# An antibody Fv against an Ornithobacterium rhinotracheale transcriptional regulator

Target sequence, possibly a single domain: MKTITKQKSKFKVGERVLISPEVTHKENWIEGVVIDVEDNPFVGFVISAETKDENIYFEKEYLFKKINE

Starting Fv: VH: QVQLLESGAVLARPGTSVKISCKASGFTSTKDVMHWVKQRPGQGLEWIGGNAPETGETMYDPKFQGRVTITADTSTSTVFMELSSLRSEDTAVYYCARGLRNSPDYWGQGTLVTVSS VL: DIQMTQSPSSLSASVGDRVTITCKASQDIGVLFSWYQQKPEKAPKSLIYYADWLADGVPSRFSGSGSGTDYTLTISSLQPEDFATYYCLQIYSPSLTFGGGTKVEIK

Predicted complex (target, then binder):
């Protein structure tokens, strides 16, 4: 038998992350705080992250990365 | 710039209700959450409940569930809090507060509610 | 649900002292955590949000740290205007919880 394991996001609510320039249109990856993680049945995980300049970015998981890697 | 103006102080008798208002001026966002916070004389801050306009939902702390009603009039940018069956321990300053980041940022001046015996 | 244990409840310190206030959450809340300052007869004022983001206009002697369950507010060199009560707040749950507060008194 194989155990079926529910896929989990790389990110969790309350975690600090970096947000891709592709989304923010800034020169560099910028820091945000994850405020929501949605398991969307059509597109996979969608991350909402808030930045210090009061924007919220709501994008597919691959557009975010861990701060210390 | 955002300002929150609360209605004036209230002197009430036990067993009655009070309804206080909080009017926002300046720029606001549908992502803002409007909170109500209680502070008894010489005591700490206590969250009562909040209204999240994005979802239209209102949340209450269980200690206040059934006695508090939070409503909003988006046409006037005003949020209301009604507290019923007033008791002496309801004597407090009631703050409204607004937070774009879910954390209260902008605070009203506070409304003193005094429940006389 | 989520309990915030703030300590100490009060402290006395001299101008120039380094002051440390702590909060402990009953569960992991990441960095969804804020600090507030309140002076007598005034509304609370934001100091720090998301554990270590300084609010606009807050002096750099204030700093925050922590993630998970343990959080610290530090005032590196206490000033006379820092006489106030400080509160922590968790914003992880839709049902918010303040800590019990820390009253800072100048010796």
């Amino acid at each position: 038998m194989k155990t079926i394991t529910k896929q989990k996001s790389k990110f969790k609510v309350g975690e600090r992350v970096l947000i891709s320039p592709e989304v923010t249109h800034k020169e560099n990856w910028i820091e945000g705080v994850v405020i929501d993680v949605e398991d969307n049945p059509f597109v996979g995980f969608v991350i909402s992250a808030e930045t210090k300049d009061e924007n919220i970015y709501f994008e597919k998981e691959y557009l975010f990365k861990k701060i210390n890697e | 710039q955002v300002q929150l103006l609360e209605s004036g102080a209230v002197l009430a008798r036990p067993g009655t209700s009070v309804k206080i208002s909080c009017k926002a001026s300046g720029f606001t966002s549908t992502k803002d959450v409007m909170h109500w916070v209680k502070q008894r004389p010489g005591q700490g801050l206590e969250w009562i409940g909040g209204n999240a306009p994005e979802t239209g939902e209102t949340m209450y702390d269980p200690k206040f569930q059934g006695r508090v009603t939070i409503t909003a009039d988006t046409s006037t940018s005003t949020v209301f809090m009604e507290l019923s069956s007033l008791r002496s321990e309801d004597t407090a300053v009631y703050y409204c507060a607004r937070g774009l980041r879910n954390s209260p940022d902008y605070w009203g001046q506070g409304t003193l509610v005094t429940v006389s015996s | 649900d989520i309990q915030m244990t703030q300590s100490p409840s009060s402290l006395s310190a001299s101008v120039g002292d380094r002051v440390t206030i702590t909060c402990k959450a009953s569960q992991d809340i990441g960095v969804l955590f804020s600090w507030y300052q309140q002076k007598p007869e005034k509304a609370p004022k934001s100091l720090i949000y998301y554990a270590d983001w300084l609010a606009d206009g807050v002096p750099s002697r204030f700093s925050g740290s922590g993630s998970g369950t343990d959080y610290t507010l530090t005032i590196s060199s206490l000033q006379p205007e820092d006489f106030a009560t400080y509160y922590c707040l968790q914003i992880y749950s839709p049902s918010l919880t303040f800590g019990g507060g820390t009253k800072v008194e100048i010796k």

The site lay mostly on strands, covering target V13, G14, R16, E31–I35, E50–K52, E54 and I56. The light chain covered the area around target G14, R16 and V33, while heavy-chain CDR-H3 faced the acidic target residues E50 and E54. Numbering is sequential along each chain.

All structures and outcomes here were computed, and none was tested experimentally. Each round edited the reference, meaning the best design so far.

## CDR-H3 and the light-chain loops

Round 1 tried heavy-chain L100I and light-chain D28L/L54Y. L100 had rested on target E54, D28 had salt-bridged target K12, and L54 had grazed target K52. Engagement was predicted to be severely impaired. No reliable pose emerged, though losing the salt bridge may have contributed.

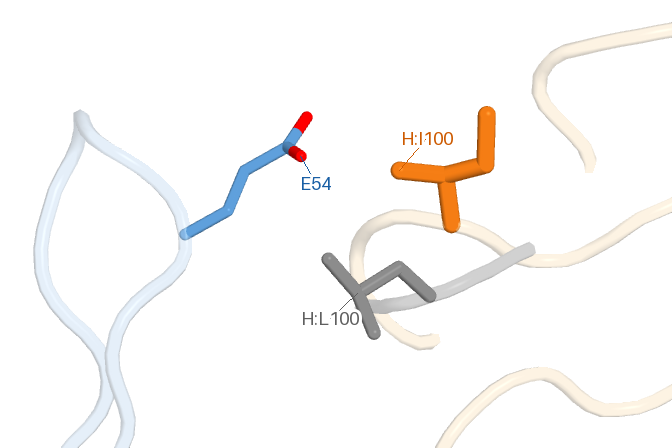
Heavy-chain L100I near target E54, with the old side chain gray, the new one orange and target residues blue. Throughout, dashed lines are the polar contacts of just the one model drawn; the text goes by what most predictions agree on, which may be fewer bonds.

Round 2 combined heavy-chain R101K with light-chain Y49N/Y50W. R101 had salt-bridged target E50 and E54, and Y49 had brushed target K52. Y50 had lain against target V33 and hydrogen-bonded to target R16 and E50. Predicted affinity fell sharply. The binder could not be placed confidently; one possible cause is that tryptophan lacks tyrosine's hydroxyl.

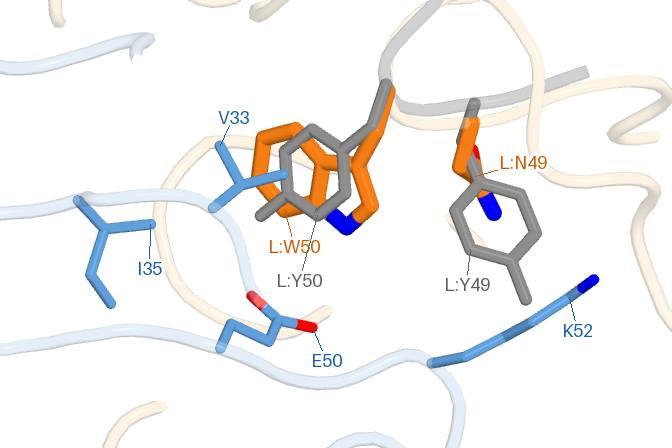
Light-chain Y49N/Y50W with target V33, I35, E50 and K52.

Round 3 made heavy-chain L100A and light-chain V31I/Y92Q. L100 had touched target E54 and Y92 target V13, while V31 had met target R16 and V33 and shared a backbone hydrogen bond with target G14. The computed outcome was a steep decline. The pose was uncertain, but alanine and glutamine plausibly offered too little nonpolar surface.

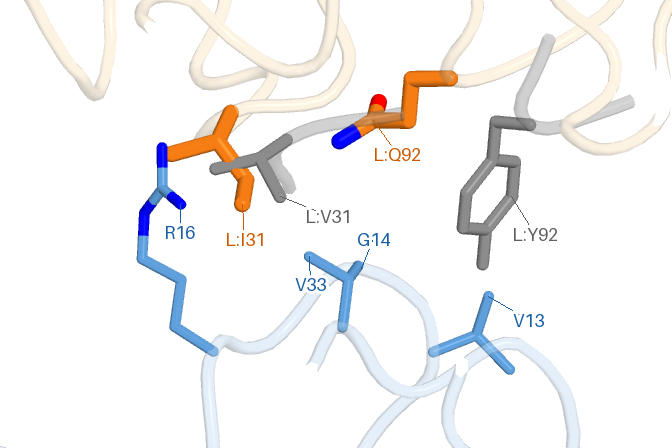
Light-chain V31I/Y92Q with target V13, G14, R16 and V33.

## Around target I35, E50 and E54

Round 4 introduced heavy-chain N102R/D105L and light-chain P94E, at positions without stable target contacts. Predicted engagement was enhanced, and this became the reference. Only L105 reached the target, grazing E54. Heavy-chain R101 traded its salt bridges for packing on target I35, heavy-chain L100 gained target E50, and light-chain L32 gained target V13. A less negative CDR-H3 may have suited this acidic patch.

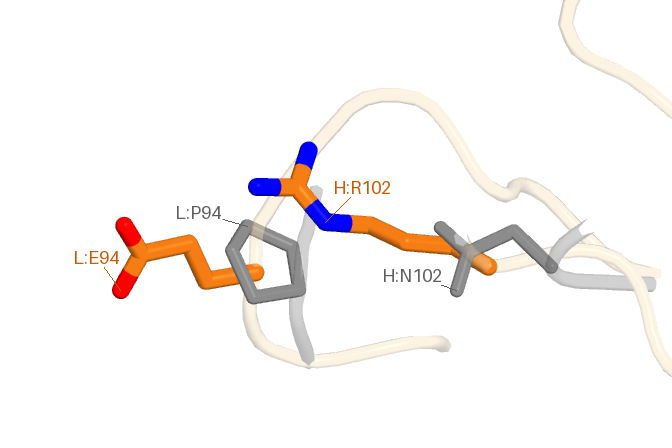
Heavy-chain N102R and light-chain P94E, with no target residue close enough to draw.

Round 5 tried heavy-chain S29A/R101S/P104I. Only R101 had contacted the target, at I35 and I56. With these introduced, predicted affinity rose, and all were carried forward. S101 hydrogen-bonded to target E50, while A29 and I104 made no lasting contact. A smaller residue and the loss of proline may have let the loop settle differently.

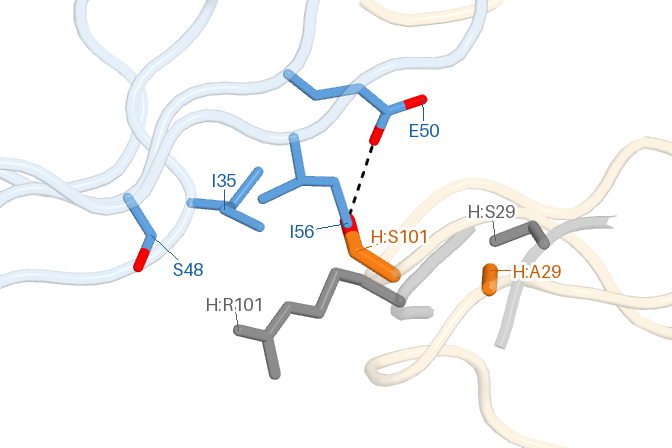
Heavy-chain S29A/R101S with target I35, S48, E50 and I56.

Round 6 made heavy-chain S101A/S103I/Y106V. S101 had hydrogen-bonded to target E50, S103 had grazed it, and Y106 had hydrogen-bonded to target E54. The result was a large decline in predicted binding. Both hydrogen bonds vanished, and heavy-chain L100 left target E50 and N55. The glutamates were probably poorly served by side chains without hydroxyls.

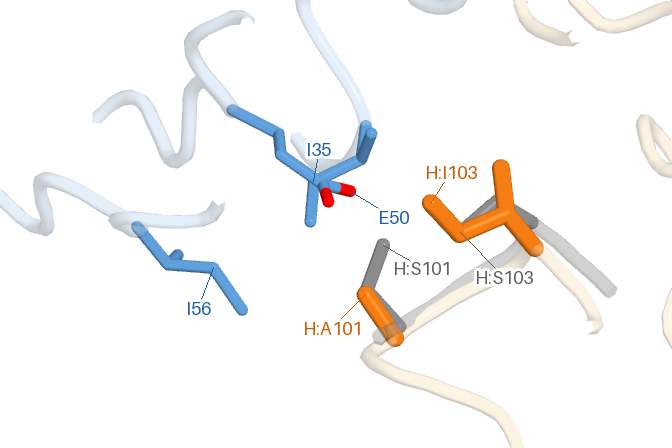
Heavy-chain S101A/S103I with target I35, E50 and I56.

Round 7 combined heavy-chain S103P/Y106W with light-chain W53F. S103 had brushed target E50, Y106 had bonded to target E54, and W53 had spread across target G32, V33, T51 and K52. Modelled engagement was badly impaired. No dependable pose resulted; a smaller ring at 53 or a stiffened CDR-H3 could have contributed.

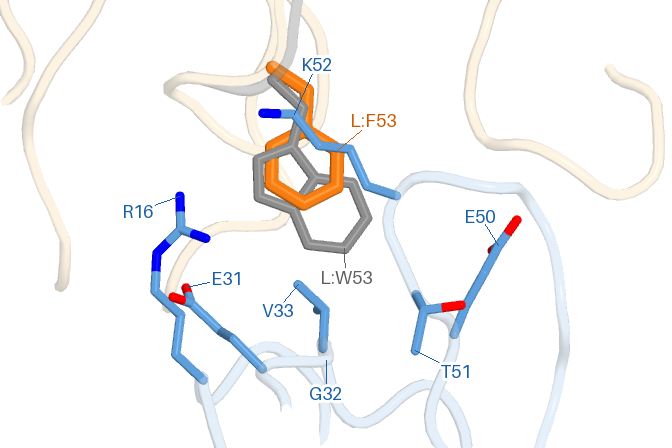
Light-chain W53F with target G32, V33, T51 and K52.

Round 8 introduced heavy-chain G99L/R102P/I104K. G99 and I104 had no stable target contacts, but R102 by now lay against target I35 and hydrogen-bonded to its backbone. Predicted affinity dropped steeply. The placement was unresolved, though proline cannot donate that bond, and replacing glycine may have strained the loop.

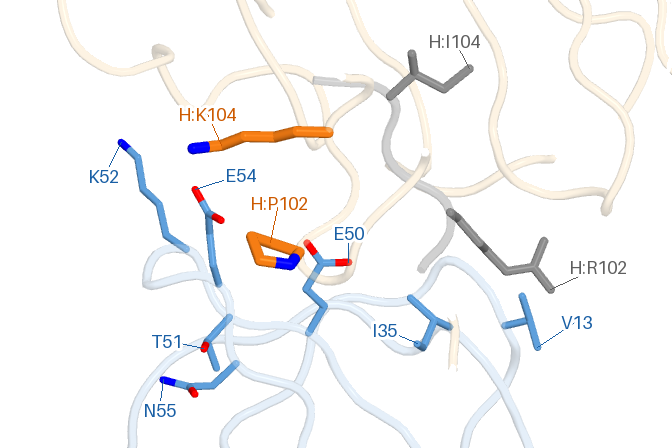
Heavy-chain R102P/I104K overlaid on the reference pose, with target I35, E50 and E54.

Round 9 tried heavy-chain V33I/L100V and light-chain I91S. Of these, only L100 had touched the target, at E50, E54, N55 and I56. The computed outcome was an improvement, giving a new reference. V100 kept those contacts except N55. Heavy-chain S101 exchanged its bond to target E50 for packing on target I35, and heavy-chain L105 settled against target E54. Light-chain D56 no longer sat close to target E54, which perhaps eased repulsion.

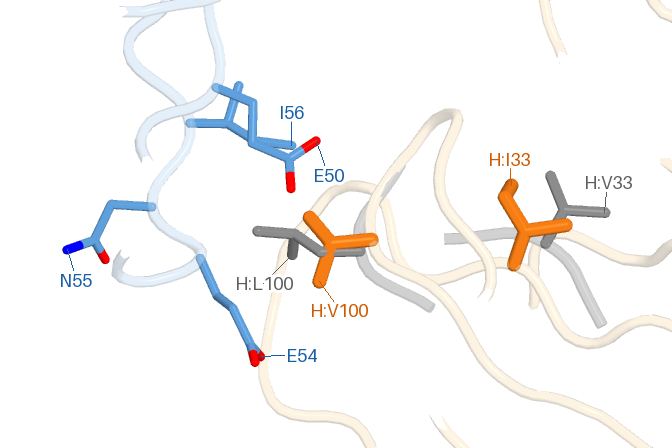
Heavy-chain V33I/L100V with target E50, E54, N55 and I56.

Round 10 made heavy-chain V100L/S103H and light-chain F33L. V100 had rested on target E50, E54 and I56, S103 had grazed target E50, and F33 had no regular target contact. Predicted engagement was roughly preserved, so the reference stayed. L100 kept valine's contacts, and H103 and heavy-chain S101 hydrogen-bonded to target E50. Heavy-chain L105 and Y106 lost their hold on target E54, possibly cancelling the gain.

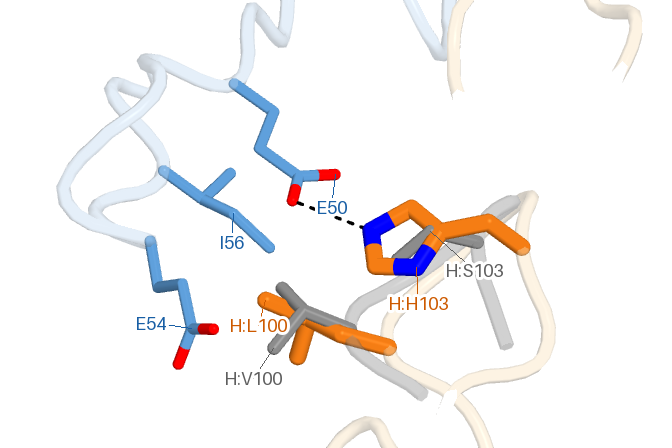
Heavy-chain V100L/S103H with target E50, E54 and I56.

Round 11 combined heavy-chain T55D/V100L with light-chain A55K. Only V100 had met the target, again at E50, E54 and I56. Predicted affinity held about steady, and the edits were not kept. Leucine made the same contacts, and neither new charge engaged the target. Position 100 seemed to accept either residue, so valine alone probably did not explain round 9.

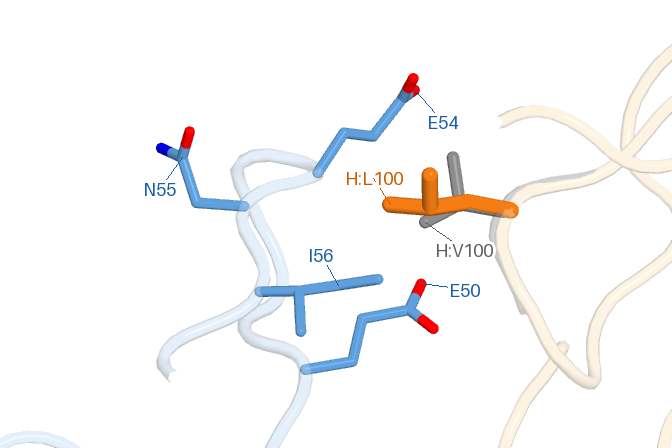
Heavy-chain V100L with target E50, E54, N55 and I56.

## CDR-L1, CDR-L2 and the tip of CDR-H3

Round 12 introduced heavy-chain S101F and light-chain Y50L/L54I. S101 had touched target I35, Y50 had engaged target R16, V33 and E50, and L54 had brushed target K52. The result was a marked decline in predicted binding. L50 kept its packing and backbone bond but lost the hydrogen bond to target E50. F101 spread onto target E50, N55 and I56, apparently crowding out heavy-chain V100, which lost target E50 and I56.

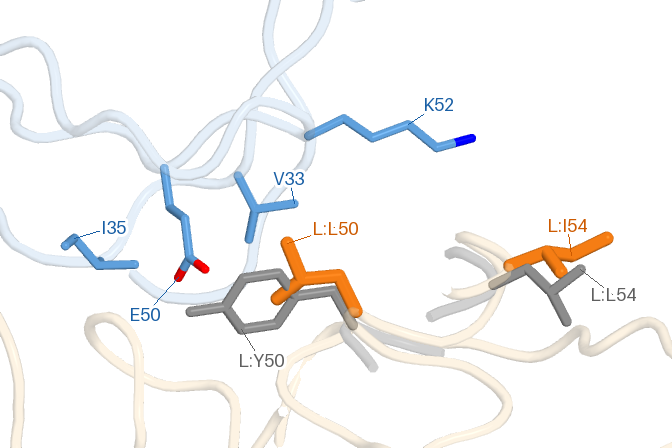
Light-chain Y50L/L54I with target V33, I35, E50 and K52.

Round 13 tried heavy-chain R102W/S103T and light-chain L54T. R102 had held target I35, while S103 and L54 had grazed target E50 and K52 respectively. Engagement was predicted to be impaired. Neither W102 nor T103 kept a stable contact, and light-chain L32 left target V13. Losing arginine's backbone-directed hydrogen bond was a likely cost.

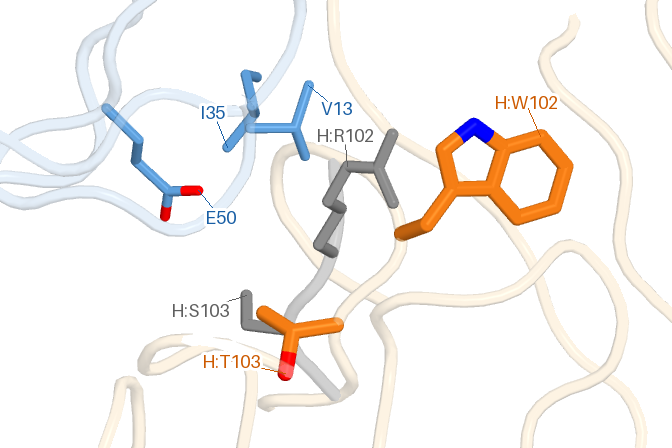
Heavy-chain R102W/S103T with target V13, I35 and E50.

Round 14 made heavy-chain S101F/R102I and light-chain V31L. S101 and R102 had both contacted target I35, and V31 had met target G14, R16 and V33. Modelled affinity fell sharply. No trustworthy pose was found, although added bulk and another loss of R102 were plausible causes.

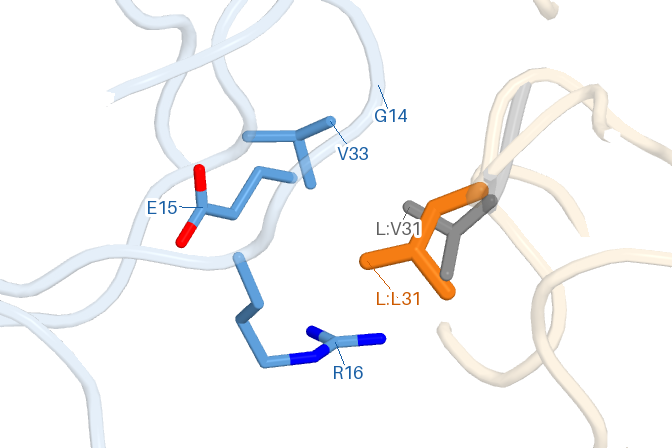
Light-chain V31L with target G14, E15, R16 and V33.

Round 15 introduced light-chain I29L/L32F/D52M. I29 had brushed target G14, L32 had covered target V13 and G14, and D52 had salt-bridged target R16. The computed outcome was a large decline. M52 merely lay against target R16, and light-chain Y50 lost its backbone bond to that arginine. F32 reached target I35 and may have displaced heavy-chain R102, which lost its contacts there.

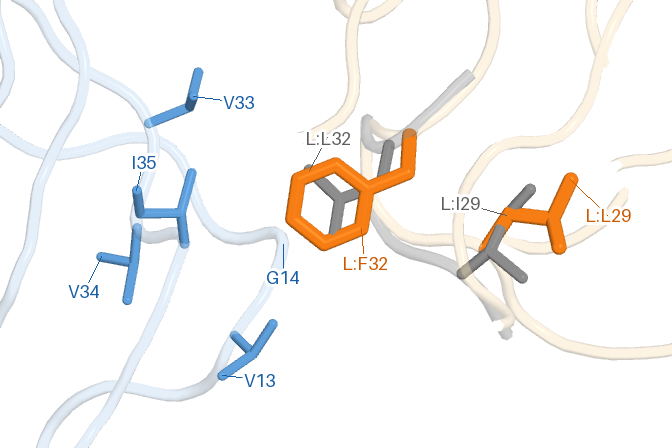
Light-chain I29L/L32F with target V13, G14, V33 and I35.

Round 16 combined heavy-chain R102Y with light-chain L32E/L54R. R102 had bonded to target I35, L32 had rested on target V13 and G14, and L54 had grazed target K52. Predicted engagement was greatly impaired. The pose was unreliable, but a carboxylate facing that nonpolar patch was probably unfavorable.

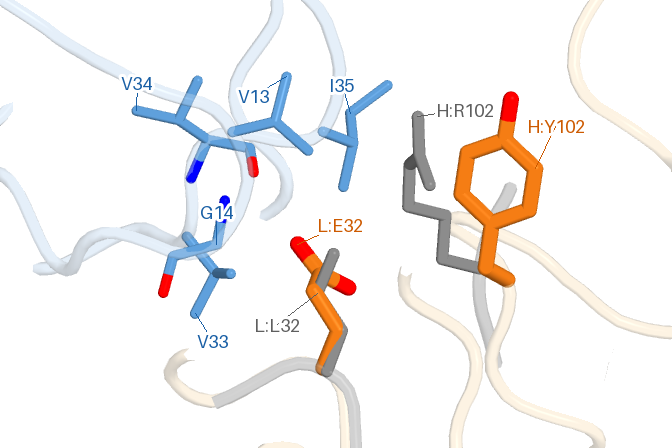
Heavy-chain R102Y and light-chain L32E overlaid on the reference pose, with target V13, G14 and I35.

## The whole interface

The best design came from round 9, with a confidently modelled interface and far better predicted binding than the start. It carried heavy-chain S29A/V33I/L100V/R101S/N102R/P104I/D105L and light-chain I91S/P94E.

Its sequence: VH: QVQLLESGAVLARPGTSVKISCKASGFTATKDIMHWVKQRPGQGLEWIGGNAPETGETMYDPKFQGRVTITADTSTSTVFMELSSLRSEDTAVYYCARGVSRSILYWGQGTLVTVSS VL: DIQMTQSPSSLSASVGDRVTITCKASQDIGVLFSWYQQKPEKAPKSLIYYADWLADGVPSRFSGSGSGTDYTLTISSLQPEDFATYYCLQSYSESLTFGGGTKVEIK

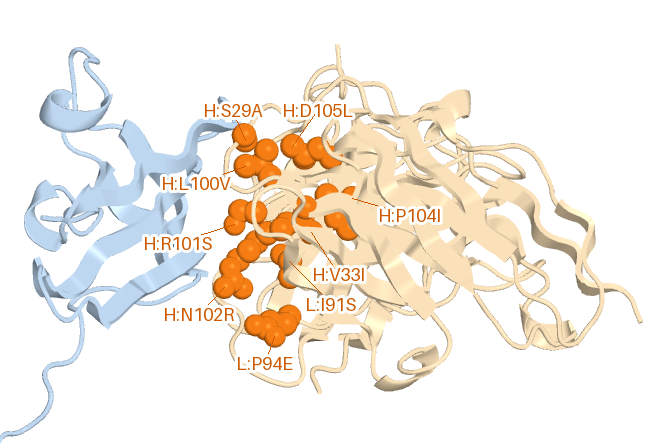
The final complex, with the target pale blue, the binder pale orange and side chains that differ from the start as orange spheres.

## What the target wants

Every round changed several residues, so these preferences are inferences.

In the light chain, the predictions favor aliphatic V31 and L32 over target V13, G14 and V33, with Y92 also on target V13. They favor acidic D52 opposite target R16, Y50 hydrogen-bonding to target E50, and the broad W53 ring across target G32, V33, T51 and K52.

In the heavy chain, they favor valine or leucine at 100, a small serine at 101, and arginine at 102 reaching the backbone of target I35. Beside target E54, they favor leucine over aspartate at 105 and a tyrosine hydroxyl at 106.

They disfavor extra bulk at light-chain 31 and 32 or phenylalanine at heavy-chain 101, proline at heavy-chain 102 or 103, and charge at light-chain 32. Trading the polar partners of target R16, E50 and E54 for purely nonpolar side chains is also best avoided.